# Reading an antibody interface on a Providencia ABM domain

The surface this antibody Fv covers is a helical stretch near the C-terminal end of an ABM domain-containing protein from Providencia, together with the strand that follows it and some neighbouring loops. Hydrophobic side chains lie among charged ones on the helix, while the loops are largely polar.

Target sequence: MSIVVYAQITTEKTDGYLTKKIIRDLAKLSRREKGCIRYDLMARENGYIVFEEWESTNALEMHKNTEHFKRLVEAIALDNASFSVNFSEKV

Starting Fv: VH: QVQLKQSGAELVRPGASVKLSCKASGYPSIVQIFNWLKKRPGQGLEWIARILPRTGKVYYNENFKDKATLTAEKSSSNVYMQLSSLTSEDSAVYFCARLENLDEENLIFALGVWGTGTTVTVSS VL: DIVMTQSQKFMSTSGGDRVSITCKTSQNVERSLAWFQQKPGQSPKLLIYSASNRHTGVSDRFTGSGSGTEFIFTISYAQSEDLADYFCHQYLRPPSTFGAGTKLELK

Folding the sequences together gives this model.
């Protein structure tokens, strides 16, 4: 069963460490990962929405160990951005 | 148990430099962001700077930009702070602290992991 | 820099009573506020983060509330091991800043 991920990133900072480049690189590199079925990045007024689909929980765990994911987490920590995530299985 | 070990007390002369160390023990988290802080009696803690050992990138409090220099060993858990041109105003306890990920899913961070502190005394 | 003000430098307890400490910030810090306990000769200990969330292993006697510019830390049933310095910390905007602390003493 594939894993569906819906994530929201909210930041009040327009000039913080969570840059458009970090987010675009995240999406670009994530689409190239083994087991990534879908990685859709959407902008919103105060942040981003990410809609993801992964072949397995192992693929998602490997994703969390990538440099592009670590850069995202560092930027979230540095800006104290809001991050929420929901997981579902595709039926 | 204490997860950050700091170097021992320092007695130094005015104008000298000192290098303090902080070593993390235990398993690496997904990210590591180390902070150095200054504590003088009767005053609140002062945030000096933070370092990302993965990249070596440092972010300084403007008030400490000419006083402190942070470095880290990329492949280890050692971080360092050098204090230069020491004066009596630099006599303090210096703490290292690491951001702790308090919610793995929602990525909530706070200063949950602290070192034991290093006392620096600048003599006259 | 965001100034953190704890109006009471000292507070007294005779044990078993309710103790509340206020932290006011010079700017809106939303909910990015933590409370620390520090005993003499020891490192700070994180008690509360995100204004109201208890850190793992922290007694439910410790609570935090508030948002924006005014925050309250409460010990619901003060005990002898709670005699310490308590201070707030904002971490929304660099440089992060700390209150000067409130020392809880035995009456």
């Amino acid at each position: 069963m594939s894993i569906v991920v819906y994530a929201q990133i909210t930041t009040e900072k327009t000039d913080g460490y969570l840059t458009k480049k970090i987010i675009r690189d995240l999406a670009k590199l994530s689409r190239r990962e083994k087991g990534c079925i879908r990685y859709d990045l959407m902008a919103r007024e105060n942040g981003y929405i990410v809609f993801e689909e992964w072949e397995s929980t192992n693929a998602l765990e490997m994703h969390k160990n990538t440099e592009h994911f670590k850069r995202l987490v560092e930027a979230i920590a540095l800006d104290n951005a809001s991050f929420s995530v929901n997981f579902s299985e595709k039926v | 148990q204490v997860q950050l070990k700091q170097s021992g007390a320092e007695l130094v002369r005015p104008g000298a430099s000192v290098k303090l160390s902080c070593k993390a023990s235990g398993y690496p988290s997904i990210v590591q962001i180390f902070n150095w802080l200054k504590k003088r009696p009767g005053q609140g803690l002062e945030w000096i700077a933070r370092i990302l050992p993965r990249t070596g990138k440092v972010y300084y409090n403007e008030n400490f930009k000419d006083k402190a220099t942070l470095t880290a060993e990329k492949s280890s858990s050692n971080v360092y702070m050098q204090l230069s041109s020491l004066t009596s105003e630099d006599s303090a306890v210096y703490f290292c602290a690491r951001l702790e990920n308090l919610d793995e899913e929602n990525l909530i961070f706070a200063l949950g992991v602290w070192g034991t502190g290093t006392t620096v005394t600048v003599s006259s | 820099d965001i100034v953190m003000t704890q109006s009471q430098k000292f507070m007294s307890t005779s044990g078993g009573d309710r103790v509340s400490i206020t932290c006011k910030t010079s700017q809106n810090v939303e909910r990015s506020l933590a409370w620390f306990q520090q005993k003499p000769g020891q490192s700070p200990k994180l008690l509360i983060y995100s204004a109201s969330n208890r850190h793992t292993g922290v007694s439910d006697r410790f609570t935090g509330s508030g948002s924006g510019t005014e925050f309250i830390f409460t010990i619901s049933y003060a005990q002898s091991e709670d005699l310490a310095d308590y201070f707030c910390h904002q971490y929304l905007r660099p440089p992060s800043t700390f209150g000067a602390g409130t020392k809880l003493e035995l009456k």

All structures here are computed, and every verdict on binding is a prediction drawn from scoring the modelled interface, with nothing measured. Residues are numbered sequentially along each chain, without an antibody numbering scheme. Binder residues carry the label VH or VL. Each mutant is built on and compared with the reference, the best design so far, which at first is the starting Fv.

## VH V31Y

This mutant is inferior to the reference by the score. VH Val31, in CDR-H1, rests against Val73 and Glu74 on the target helix, whereas tyrosine makes no lasting contact with the target. The large ring probably cannot settle where the compact valine sits.

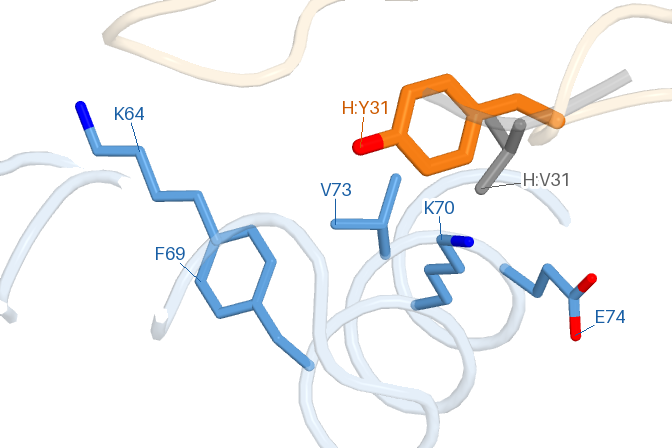
VH V31Y beside target Lys70, Val73 and Glu74, with the old side chain in gray, the new one in orange and target residues in blue. The close-ups each come from a single predicted structure, whose polar contacts are dashed; only those that persist from model to model count as bonds in the text.

## VH V31L

Leucine at the same position is predicted to be tolerated. It only grazes target Glu74 and Ala77, and elsewhere VH Tyr59 loses its packing on target Tyr17. VL Glu30 also no longer lies near target Glu12, and relief of that like-charge pairing may offset the lost packing. With no net gain, valine stays.

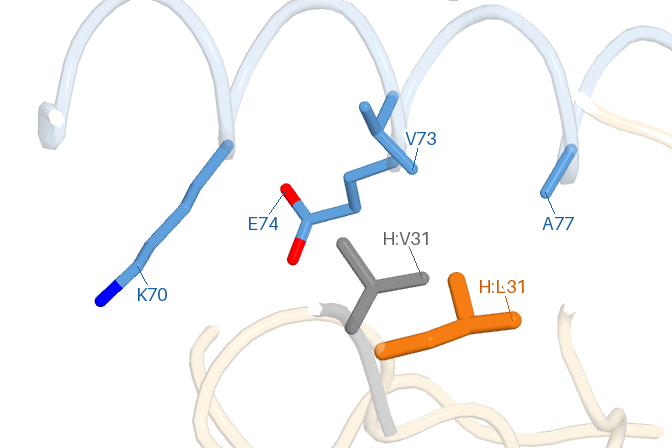
VH V31L with target Val73, Glu74 and Ala77.

## VL E30D

The score is essentially unchanged. VL Glu30, in CDR-L1, sits close to the equally negative Glu12 of the target, and so does aspartate. Shortening the side chain by one carbon presumably leaves any repulsion in place.

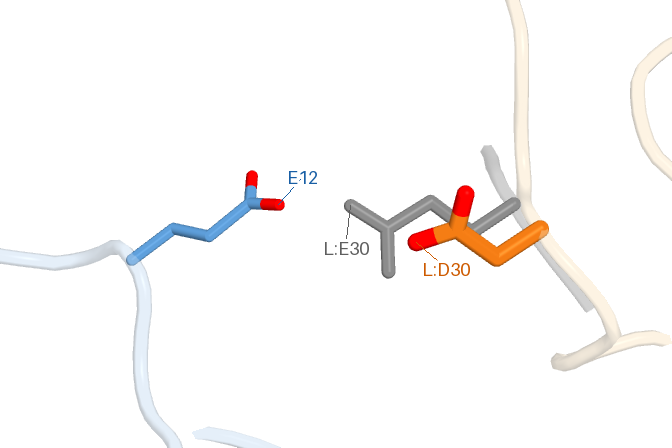
VL E30D next to target Glu12.

## VH R54W

This mutation is predicted to be severely damaging. VH Arg54, in CDR-H2, forms salt bridges with target Glu67 and Glu74 and packs against the latter, although it also lies near the positive Arg71 of the target. Tryptophan keeps no stable contact. The likely cost is the loss of a long, positive side chain that can reach both acids.

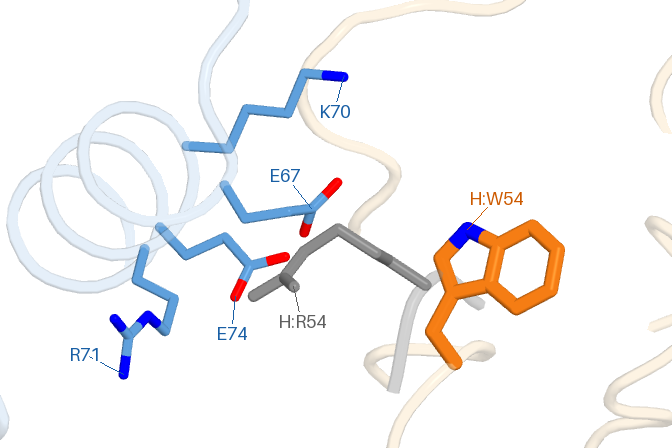
VH R54W among target Glu67, Lys70, Arg71 and Glu74.

## VH L107M

Methionine here scores level with the reference. VH Leu107, in CDR-H3, lies against target Val73, Ile76 and Phe83, a hydrophobic patch where helix meets strand. Methionine keeps all of these and reaches target Phe69 too. One flexible hydrophobic side chain seems to do the job about as well as the other.

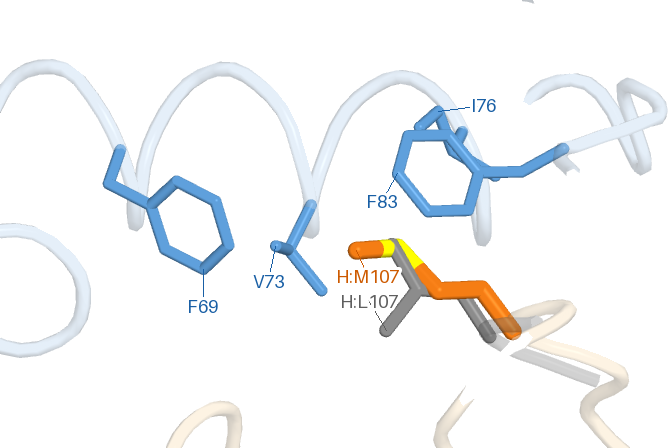
VH L107M against target Phe69, Val73, Ile76 and Phe83.

## VH L107F

Phenylalanine is also predicted to be tolerated. The ring retains target Val73 and Phe83 but exchanges Ile76 for Val85. Elsewhere, VH Glu105 gains a main-chain hydrogen bond with target Val85, and VH Arg54 packs on target Lys70. The patch apparently has room for an aromatic ring without rewarding it.

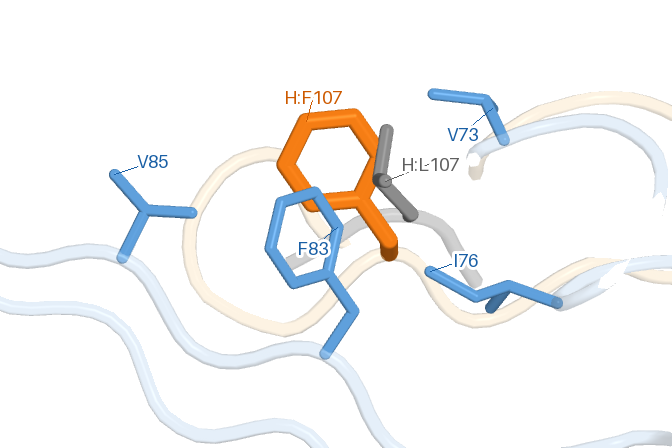
VH L107F with target Val73, Ile76, Phe83 and Val85.

## VH L107N

The asparagine mutant is neither superior nor inferior by the score. It gives up leucine's packing on target Val73 and Ile76, but still touches Phe83 and hydrogen-bonds to that residue's backbone. VH Asn106 adds a main-chain bond with the same phenylalanine, and VH Arg54 again meets target Lys70. Polar contacts along the strand may make up for the lost hydrophobic ones.

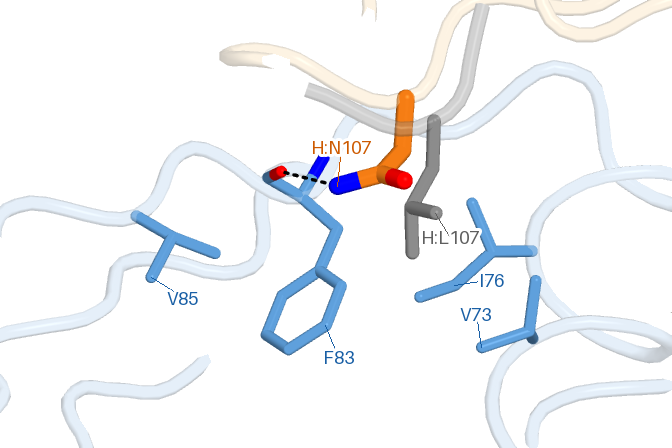
VH L107N near target Val73, Ile76 and Phe83.

## VH R54Y

By the score, this mutant is far inferior to the reference. Tyrosine packs on target Glu67 and hydrogen-bonds to it, but both of arginine's salt bridges are gone. New packing of VH Ile30 on target Lys70 and of VH Glu105 on target Val85 does not rescue it. Together with the tryptophan result, this suggests that a neutral aromatic is a poor substitute for positive charge between these glutamates.

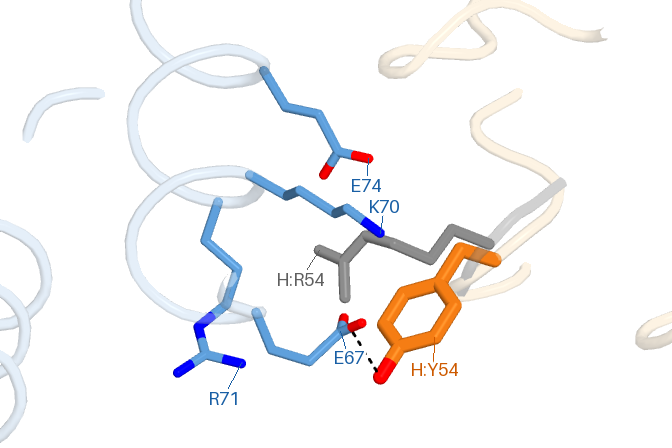
VH R54Y with target Glu67, Arg71 and Glu74.

## VH N106Q

Lengthening this CDR-H3 amide is predicted to be neutral. VH Asn106 only skims target Phe83, Ser84 and Val85, and glutamine just brushes Phe83. Neither side chain is much engaged, so there is probably little to gain or lose in the swap.

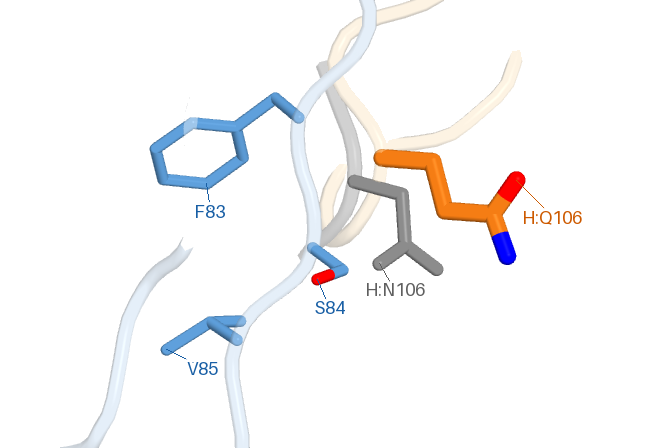
VH N106Q alongside target Phe83, Ser84 and Val85.

## VL L92I

Isoleucine leaves the score about where it was. VL Leu92, in CDR-L3, makes only glancing contact with Glu12, Lys13 and Asn80 in the target's loops, and isoleucine grazes Asn80 alone. These polar neighbours seem to offer little to either hydrophobic isomer.

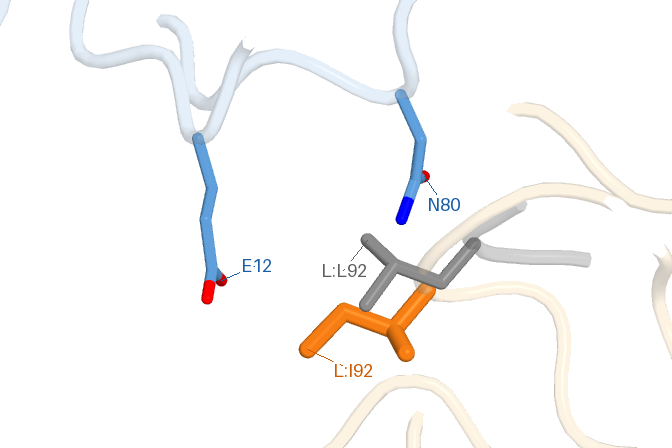
VL L92I near target Glu12 and Asn80.

## VH L107I

This mutation is predicted to be damaging. Like leucine, isoleucine packs on target Val73, Ile76 and Phe83. It even adds a main-chain hydrogen bond with Phe83, while VH Asn106 gains packing on target Ser84. The contacts therefore do not explain the drop. One possibility is that branching at the beta carbon, which leucine, methionine, phenylalanine and asparagine all lack, strains the loop.

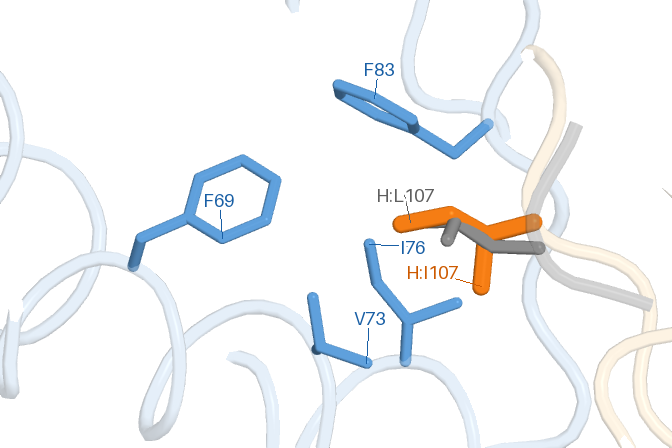
VH L107I against target Val73, Ile76 and Phe83.

## VH F109H

Histidine is inferior to phenylalanine here by the score. VH Phe109, in CDR-H3, covers Val73 and Ala77, one turn apart on the target helix, while histidine keeps only Ala77. VL Glu30 is no longer close to target Glu12, but that is not enough to compensate. A smaller, more polar ring is probably a poorer cover for this nonpolar surface.

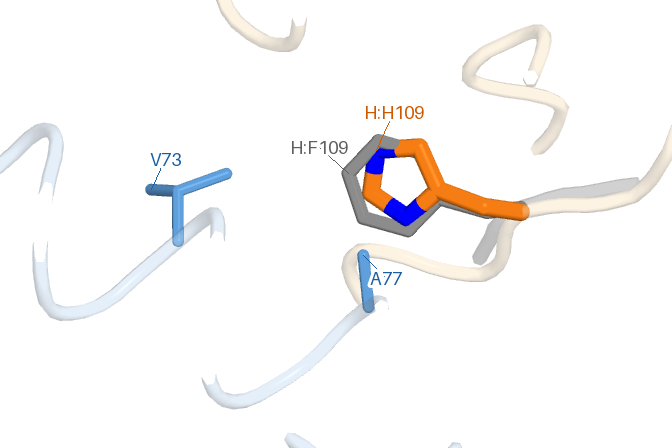
VH F109H over target Val73 and Ala77.

## VL L92N

This mutation is predicted to be advantageous, and the mutant becomes the reference. Where leucine only brushed the target loops, VL Asn92 hydrogen-bonds through its own backbone to target Lys13. Next door, VL Arg93 gains a salt bridge with target Asp15, and VH Arg54 packs on target Lys70. A small polar residue may let CDR-L3 settle against this charged loop in a way that leucine and isoleucine do not.

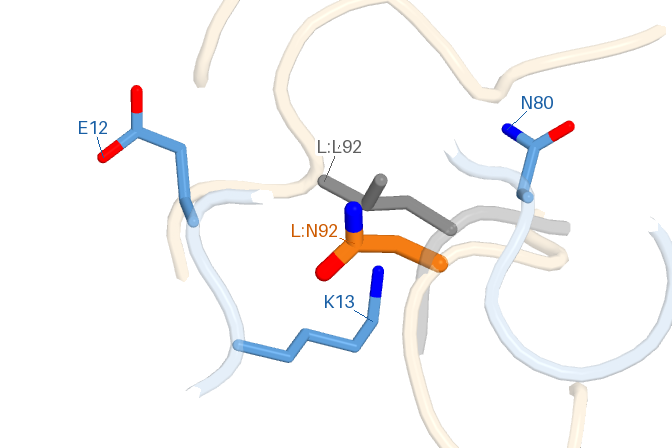
VL L92N with target Glu12, Lys13 and Asn80.

## VH E105R

On the reference that now carries VL L92N, this charge reversal is predicted to be tolerated. VH Glu105, in CDR-H3, packs on target Val85. Arginine does the same and adds a hydrogen bond to the valine's backbone, without a clear benefit. Neither forms a salt bridge with the target, which may be why the sign of the charge matters so little.

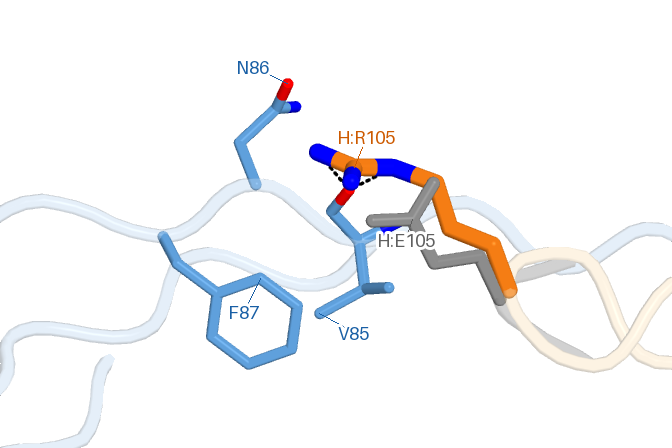
VH E105R beside target Val85, Asn86 and Phe87.

## VH F109D

Aspartate is predicted to be highly damaging. The mutant cannot be placed on the target with confidence, so its own contacts are unknown. The change removes the ring that covers target Val73 and Ala77, and in the reference arrangement it would put a charge against those nonpolar side chains. As with histidine, the inference is that this position needs a substantial hydrophobic group.

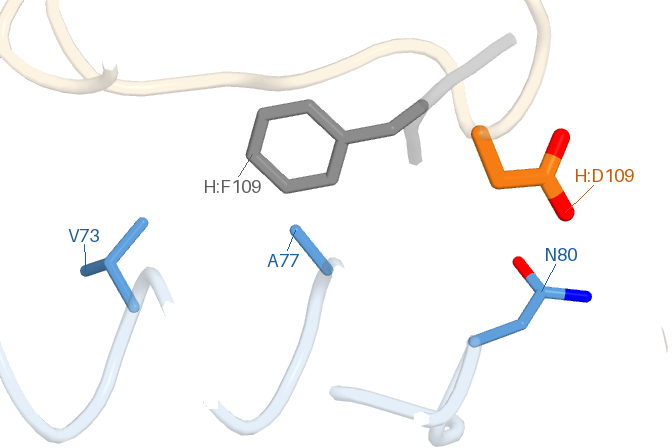
VH F109D laid onto the reference pose, with target Val73, Ala77 and Asn80.

## VH I33V

Trimming this CDR-H1 residue makes no appreciable difference to the score. Isoleucine and valine both pack on target Leu78, so the extra carbon of isoleucine appears dispensable. The reference keeps VH Ile33.

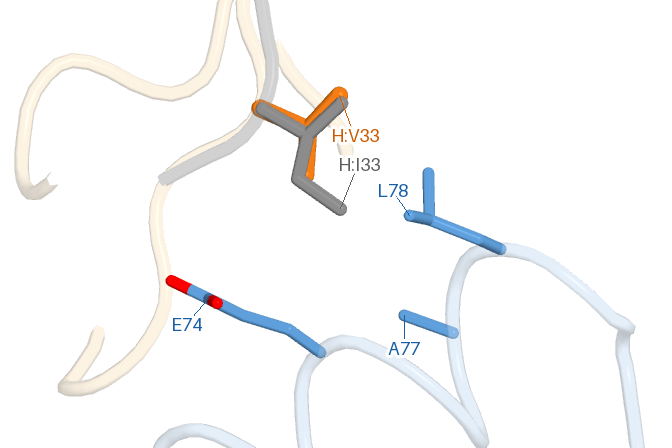
VH I33V near target Glu74, Ala77 and Leu78.

## VL S32H

The histidine mutant is superior by the score and takes over as the reference. VL Ser32, in CDR-L1, hydrogen-bonds to target Asn80. Histidine bonds to the backbone of that residue and also packs against it, and VL Tyr91 gains a hydrogen bond to it from its own backbone. The imidazole ring probably helps by keeping a polar interaction while supplying contact surface that serine lacks.

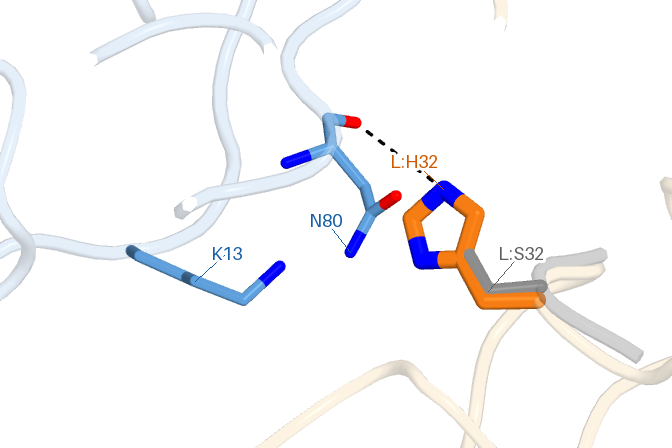
VL S32H with target Lys13 and Asn80.

## The resulting design

The best design overall carries VL L92N + S32H, with VH unchanged. It is far superior to the starting Fv by the score, and its interface is predicted with confidence.

Final Fv: VH: QVQLKQSGAELVRPGASVKLSCKASGYPSIVQIFNWLKKRPGQGLEWIARILPRTGKVYYNENFKDKATLTAEKSSSNVYMQLSSLTSEDSAVYFCARLENLDEENLIFALGVWGTGTTVTVSS VL: DIVMTQSQKFMSTSGGDRVSITCKTSQNVERHLAWFQQKPGQSPKLLIYSASNRHTGVSDRFTGSGSGTEFIFTISYAQSEDLADYFCHQYNRPPSTFGAGTKLELK

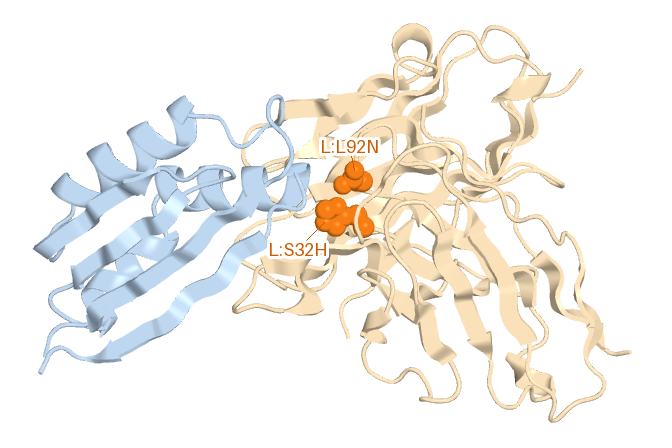
The whole final complex, with the target in pale blue, the binder in pale orange and the side chains that differ from the start as orange spheres.

## What this target wants from a binder

On the helix, the predictions favor hydrophobic cover and a well-placed positive charge. VH Phe109 lies over target Val73 and Ala77, and VH Arg54 pairs with target Glu67 and Glu74. Avoid polar or charged replacements for the first and neutral aromatics for the second. VH position 31 suits an aliphatic side chain, valine or leucine, better than tyrosine. Target Leu78 is covered by VH Ile33, Arg50, Leu52 and Tyr59, of which only the first is tested here.

Toward the strand, the predictions are more permissive. VH position 107, facing target Val73, Ile76 and Phe83, accepts leucine, methionine, phenylalanine or asparagine, though isoleucine is disfavored. The changes tried at VH positions 105 and 106 make little difference.

At the loops, where both predicted gains arise, the models favor polar side chains that support hydrogen bonding. Histidine at VL position 32 works with VL Tyr91 to hold target Asn80. Asparagine at VL position 92, in preference to leucine or isoleucine, engages target Lys13 and is accompanied by a salt bridge from VL Arg93 to target Asp15.